Target: Complement C1q-like protein 4 from Sparus aurata.

Target sequence: MIMFYFMVDKVMFTAVAAQGGNFGPFPTNRTLKFDTIITNVGGGYDNTSGEFTAPLTGVYYFTFSYEAKEDNKSGLSLMKNSSVIVKGADNNKKGEYLTDNGGNSAILQLQSGDKVSVQLPANHCVWTADNTTSFSGFLIAK

Starting minibinder: DSKEEILRKVRKKAAALVKEVAKKFGVKDPKEIKVLEKIFERAFIQMYKQGIGEAFDEFFKLLIKN

Folding the sequences together gives this model.
Amino acid sequence: MIMFYFMVDKVMFTAVAAQGGNFGPFPTNRTLKFDTIITNVGGGYDNTSGEFTAPLTGVYYFTFSYEAKEDNKSGLSLMKNSSVIVKGADNNKKGEYLTDNGGNSAILQLQSGDKVSVQLPANHCVWTADNTTSFSGFLIAK
Amino acid sequence: DSKEEILRKVRKKAAALVKEVAKKFGVKDPKEIKVLEKIFERAFIQMYKQGIGEAFDEFFKLLIKN
């Protein structure tokens, strides 16, 4: 079999969670699958596992955003392999909001094959409609 | 400046930057770009709420130039 070596030099994805309604609560942590692909340049995001797999070693930017519904405890964590990197800022900074959303961002150096995902902590919910819960990543430097 | 004015400025900046990022990464479908603009407007607002929006703006400008 002749392997067709395809050099990836651009990596960008954006996906949204569009299951409809609340995702959660669950008694355990759950990977949030962003089931609706908006774009997936480089093919690194797998919407069936909810994981981004870095196709190239390099420096990547990630951001996630979620809608926080009234009366629900909401939050998400950005995971690198099995480690929590950052948690969503609840934006409940003492009652001051610009919007009713949560999220966070990180810049990470990854090795090829490293996995990045978004985890819903146990007993939390996020909203999965209207493209308001999203996950994006970009290769910014090799 | 009011919170609403700040948000309008952030949204406008985010939309312009997303168009340039889409070009850099080879995203050409206008429907995809329009959806990305809406998603990233929300993400930019979150970053400004967390105090990292200005650093992110500078980062994206460098990304586009490269």

All structures and changes in binding described here are computed, not measured.

## F59I and L63E

In binder helix 3, F59 touches target Y61 and I140, and L63 also meets I140. Together, F59I and L63E leave a far weaker predicted binder than the starting design, which serves as the reference. No reliable pose emerges; a charge beside nonpolar I140 may be costly.

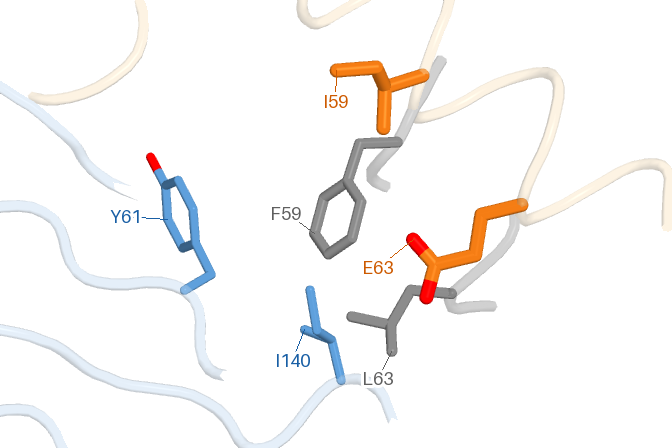
F59I and L63E near target Y61 and I140, with old side chains gray, new ones orange and target residues blue. Only one of the repeated predictions is pictured each time, with dashes for its possible hydrogen bonds; the description keeps to bonds found in a majority of the models.

## Q46N and Q50A

In helix 2, Q46 rests against target N101 and G102, while Q50 hydrogen-bonds to the target's G103 backbone. With Q46N and Q50A in place, the binder is predicted to fall far below the reference. Its placement is uncertain, but alanine cannot supply that side-chain bond.

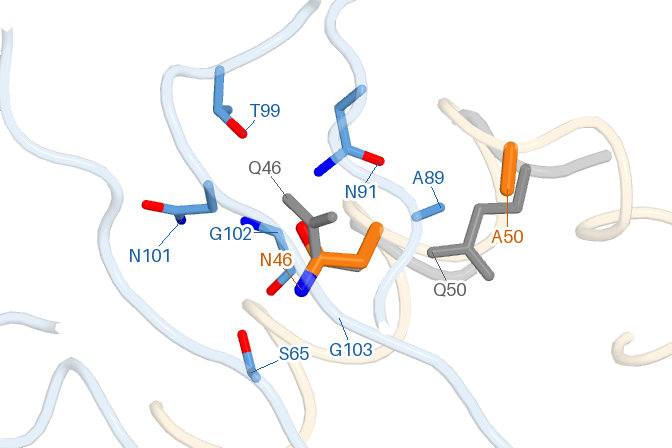
Q46N and Q50A near target S65 and N101 through G103.

## F25M and F60L

F25 in helix 1 contacts target V11, M12 and F138; F60 in helix 3 contacts target Y61 and F138. F25M with F60L greatly reduces predicted engagement. No convincing pose results, perhaps because this hydrophobic patch needs at least one of these rings.

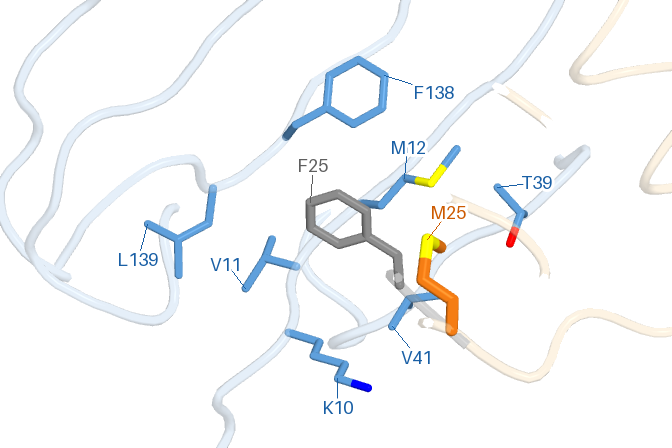
F25M beside target V11, M12 and F138.

## K3I and K49Y

K3 in helix 1 forms a salt bridge with target E96, and K49 in helix 2 hydrogen-bonds to the target's T99 backbone. Following K3I and K49Y, the binder is expected to bind less tightly. The pose is unresolved, though either lysine may help tether this target loop.

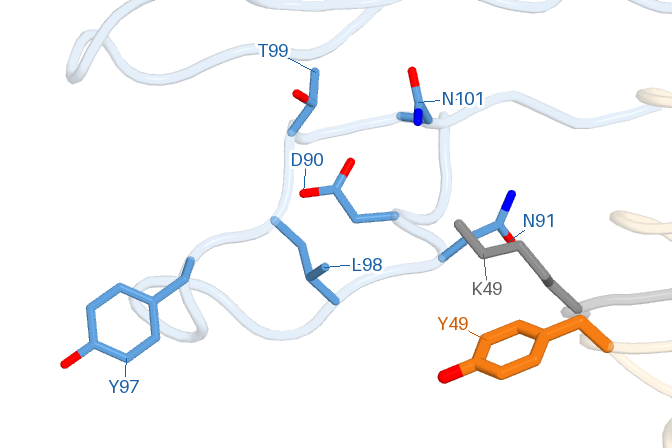
K49Y near target Y97, L98 and T99.

## F40I and R42L

In helix 2, F40 lies against target S136 and F138, while R42 hydrogen-bonds to target N101 and touches T132. Once F40I and R42L are made, the modelled grip is far looser than the reference's. New contacts are uncertain; lost aromatic packing or lost hydrogen bonding could be responsible.

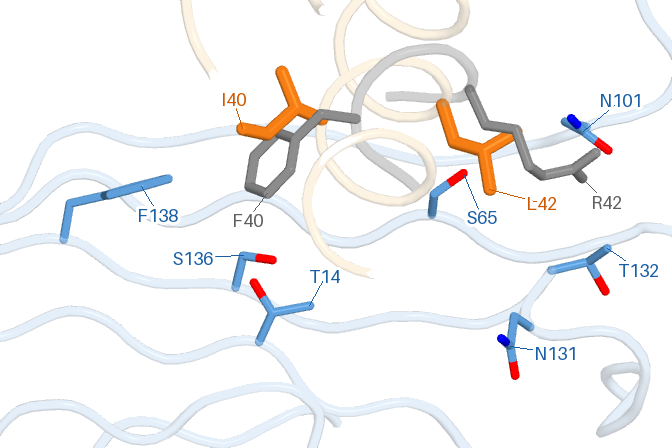
F40I and R42L with target N101, T132, S136 and F138.

## V27A and I45V

Binder loop residue V27 grazes target M12, T39 and V41, and I45 in helix 2 contacts target T99. V27A with I45V makes predicted binding much weaker. There is no dependable pose, and the modest original contacts do not readily explain so large a loss.

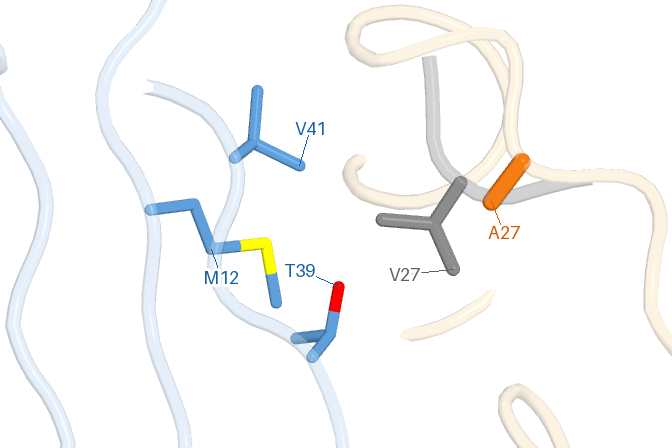
V27A near target M12, T39 and V41.

## V27I and Q50L

V27I enlarges the loop residue near target M12, while Q50L removes the amide bonded to target G103. The pair leaves an about equally good predicted binder and is not kept. In a different pose, I27 meets target I38 and L50 brushes target I107, so repositioning may offset the lost bond.

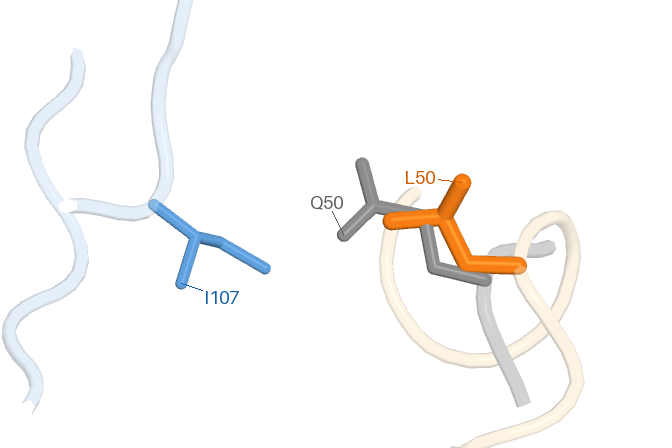
Q50L near target I107.

## I39Y and F56W

I39 in helix 2 touches target T14 and V16, and F56 in helix 3 touches target Y61. With I39Y and F56W, the modelled binder greatly underperforms the reference. It finds no clear placement, possibly because one or both larger side chains crowd the target's strands.

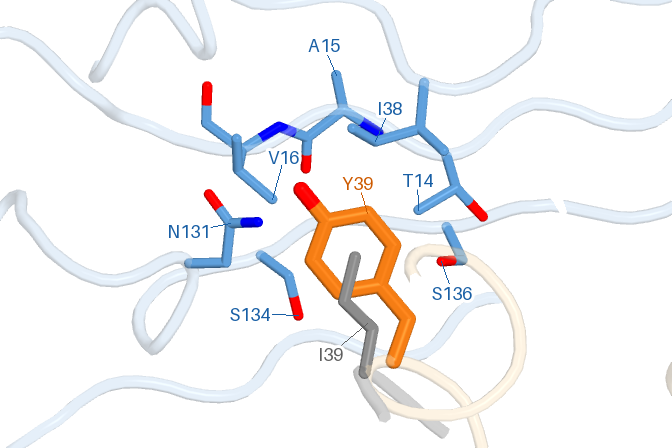
I39Y among target T14, V16 and S134.

## V27M and Q50M

V27M and Q50M put methionine at the light contact with target M12 and at the hydrogen bond to target G103. Predicted engagement drops sharply, with no trustworthy pose. Losing the bond seems an incomplete explanation, since Q50L is tolerated alongside V27I.

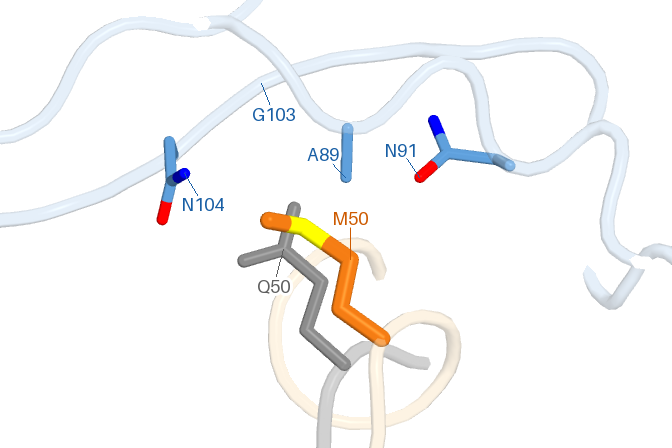
Q50M near target A89, G103 and N104.

## L7F and L36Y

L7 in helix 1 contacts target L98, while L36 in helix 2 nestles among target M12, T14, I38 and T39. Following L7F and L36Y, the binder is expected to bind far less tightly. New contacts cannot be assigned, but rings may fit poorly where leucines sit.

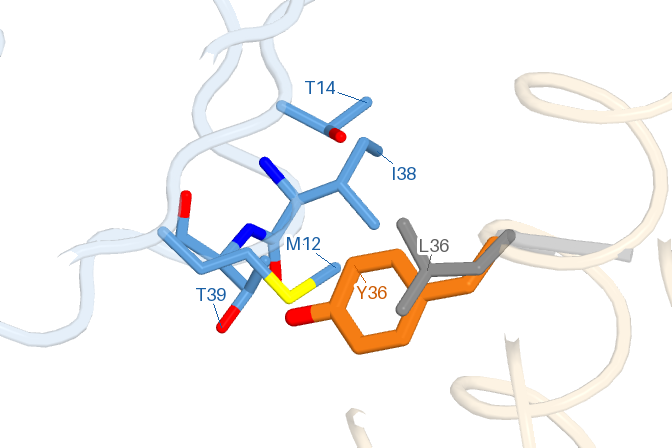
L36Y among target M12, T14, I38 and T39.

## F40N and F56V

Binder F40 covers target S136 and F138, and binder F56 leans on target Y61. Once F40N and F56V are made, the predicted grip loosens greatly and the pose is uncertain. Both variants lacking F40 fare poorly, suggesting that its ring matters, though neither isolates it.

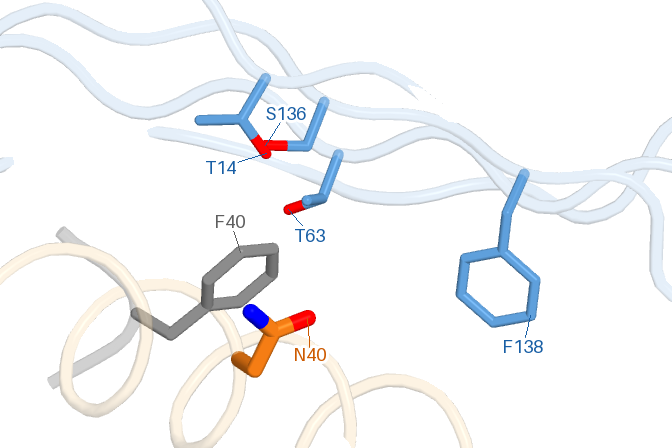
F40N near target T63, S136 and F138.

## F25R and R42A

Binder F25 sits against target V11, M12 and F138, while binder R42 bonds to target N101. F25R with R42A makes computed binding far weaker. No reliable complex is found; burying a charge in a greasy patch or removing the hydrogen bond could each contribute.

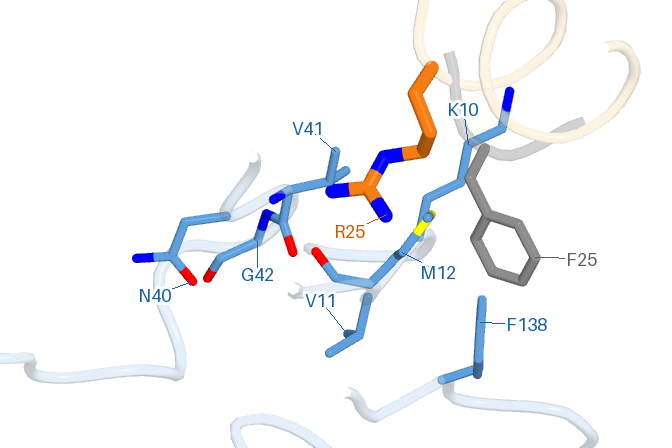
F25R beside target K10, V11, M12 and F138.

## I52R and F59L

In helix 3, I52 has no persistent target contact, and F59 touches target Y61 and I140. I52R and F59L leave a far stronger predicted binder, which becomes the reference.

L59 retains both partners and adds target F138, while R52 skims target N104 and S105. Elsewhere, binder F25 gains target K10, binder E32 gains target I38, binder I39 trades target T14 for S134, and binder L36 loses target I38 and T39. Leucine may let the helices settle differently, and arginine plausibly suits its polar neighbors, but their contributions cannot be separated.

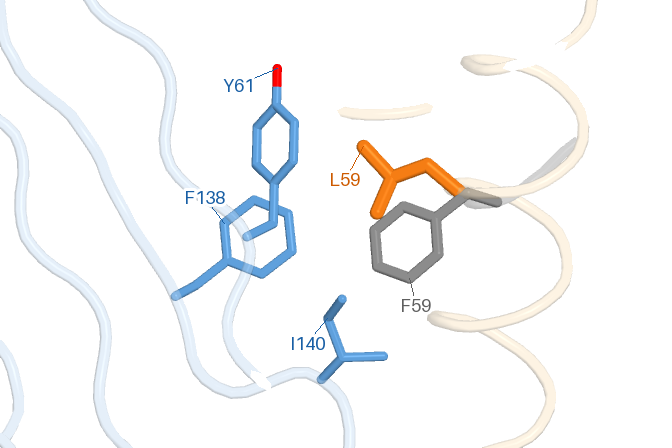
F59L against target Y61, F138 and I140.

## Q46N and M47L

In the reference's helix 2, Q46 contacts target G103 and M47 lightly touches target S105. With Q46N and M47L in place, the binder is predicted to outbind the reference by a wide margin, and both changes carry forward.

N46 stays against G103 and adds hydrogen bonds to target S65 and the G102 backbone. L47 still only grazes S105, and binder R42 loses a bond to the target's N131 backbone. The shorter amide may be better positioned for bonding here. Q46N fares poorly with Q50A in the starting design, so any benefit seems to depend on context.

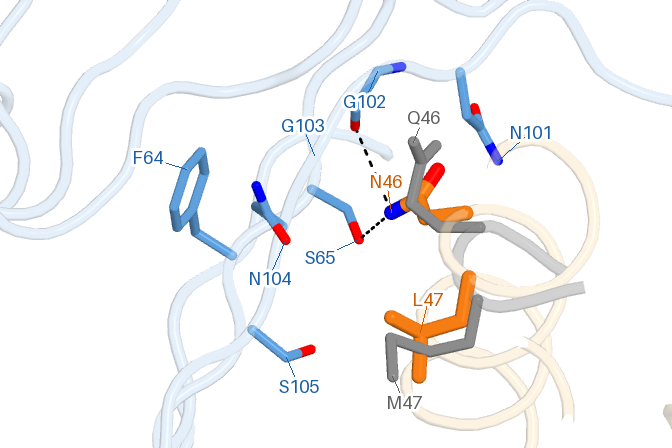
Q46N and M47L with target S65, G102, G103 and S105.

## V35F and A55L

V35 in helix 2 touches target I38, while A55 in helix 3 has no consistent target partner. With V35F and A55L, predicted engagement is comparable to the reference, which is retained.

F35 additionally reaches target V16 and N131, and L55 meets target I107. Binder L47 settles against target S105 and binder R52 bonds to that serine's backbone, but binder I39 loses target S134. The contacts do not explain why this broader coverage brings no gain.

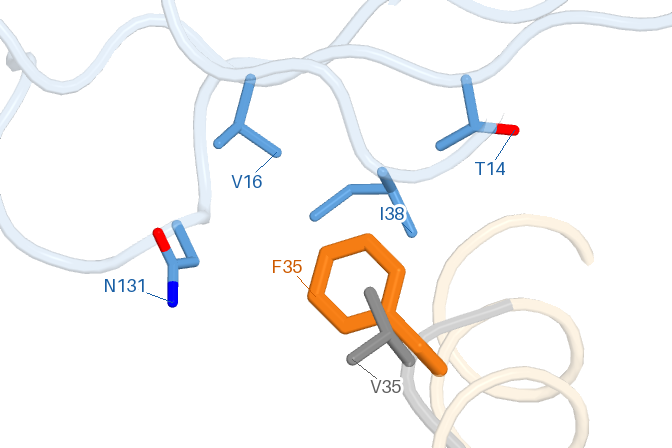
V35F near target V16, I38 and N131.

## I39V and A55L

Binder I39 rests on target S134, and binder A55 lacks steady contact. Following I39V and A55L, the binder is expected to bind about as tightly as the reference, so neither is kept. V39 only skims target T14, T63, S134 and S136, L55 brushes target I107, and R42 regains its bond to target N131. Small gains and losses may cancel.

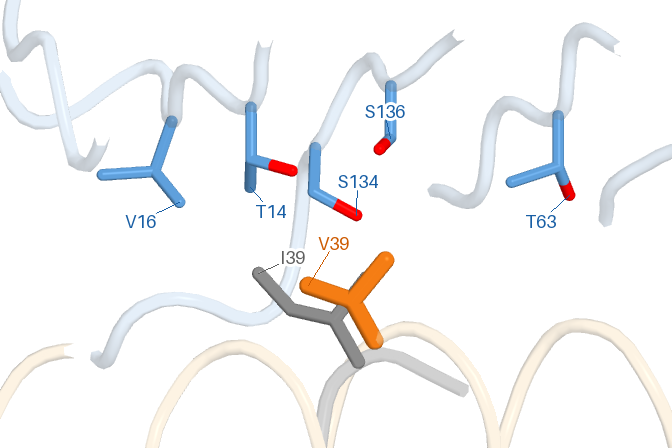
I39V among target T14, T63, S134 and S136.

## Final design and target preferences

The best design carries Q46N, M47L, I52R and F59L and is predicted to bind far better than the start.

Final sequence: DSKEEILRKVRKKAAALVKEVAKKFGVKDPKEIKVLEKIFERAFINLYKQGRGEAFDELFKLLIKN

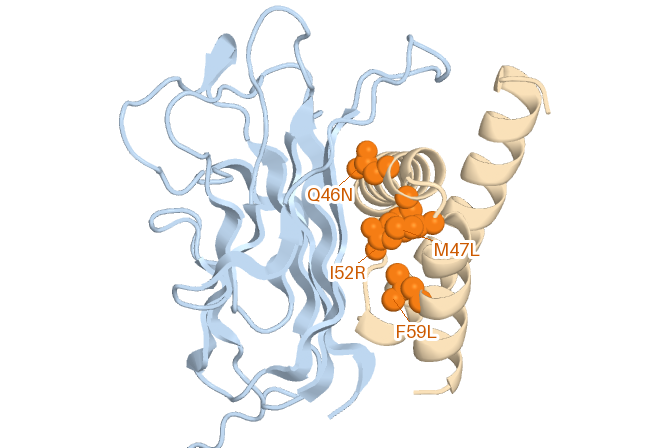
The final complex, with the target pale blue, the binder pale orange and the side chains from Q46N, M47L, I52R and F59L as orange spheres.

The predictions favor hydrophobic cover over the target's strands around M12, Y61 and F138, supplied by binder V21, F25, L36, F40 and L59. They support keeping phenylalanine at 25 and 40 and leucine at 36 and 59.

Along target T99 through N104, they favor hydrogen-bonding side chains. In the final model, binder R42 bonds to target N101, N46 to target S65 and G102, K49 to target T99 and N101, Q50 to target G103, and R52 to target N104.

The predictions argue against charge at binder positions 25 and 63, tyrosine at 36 and 39, and replacing F40 or R42, while extra bulk at 35 and 55 brings no clear benefit. Because every variant pairs its changes, these single-position preferences remain inferences.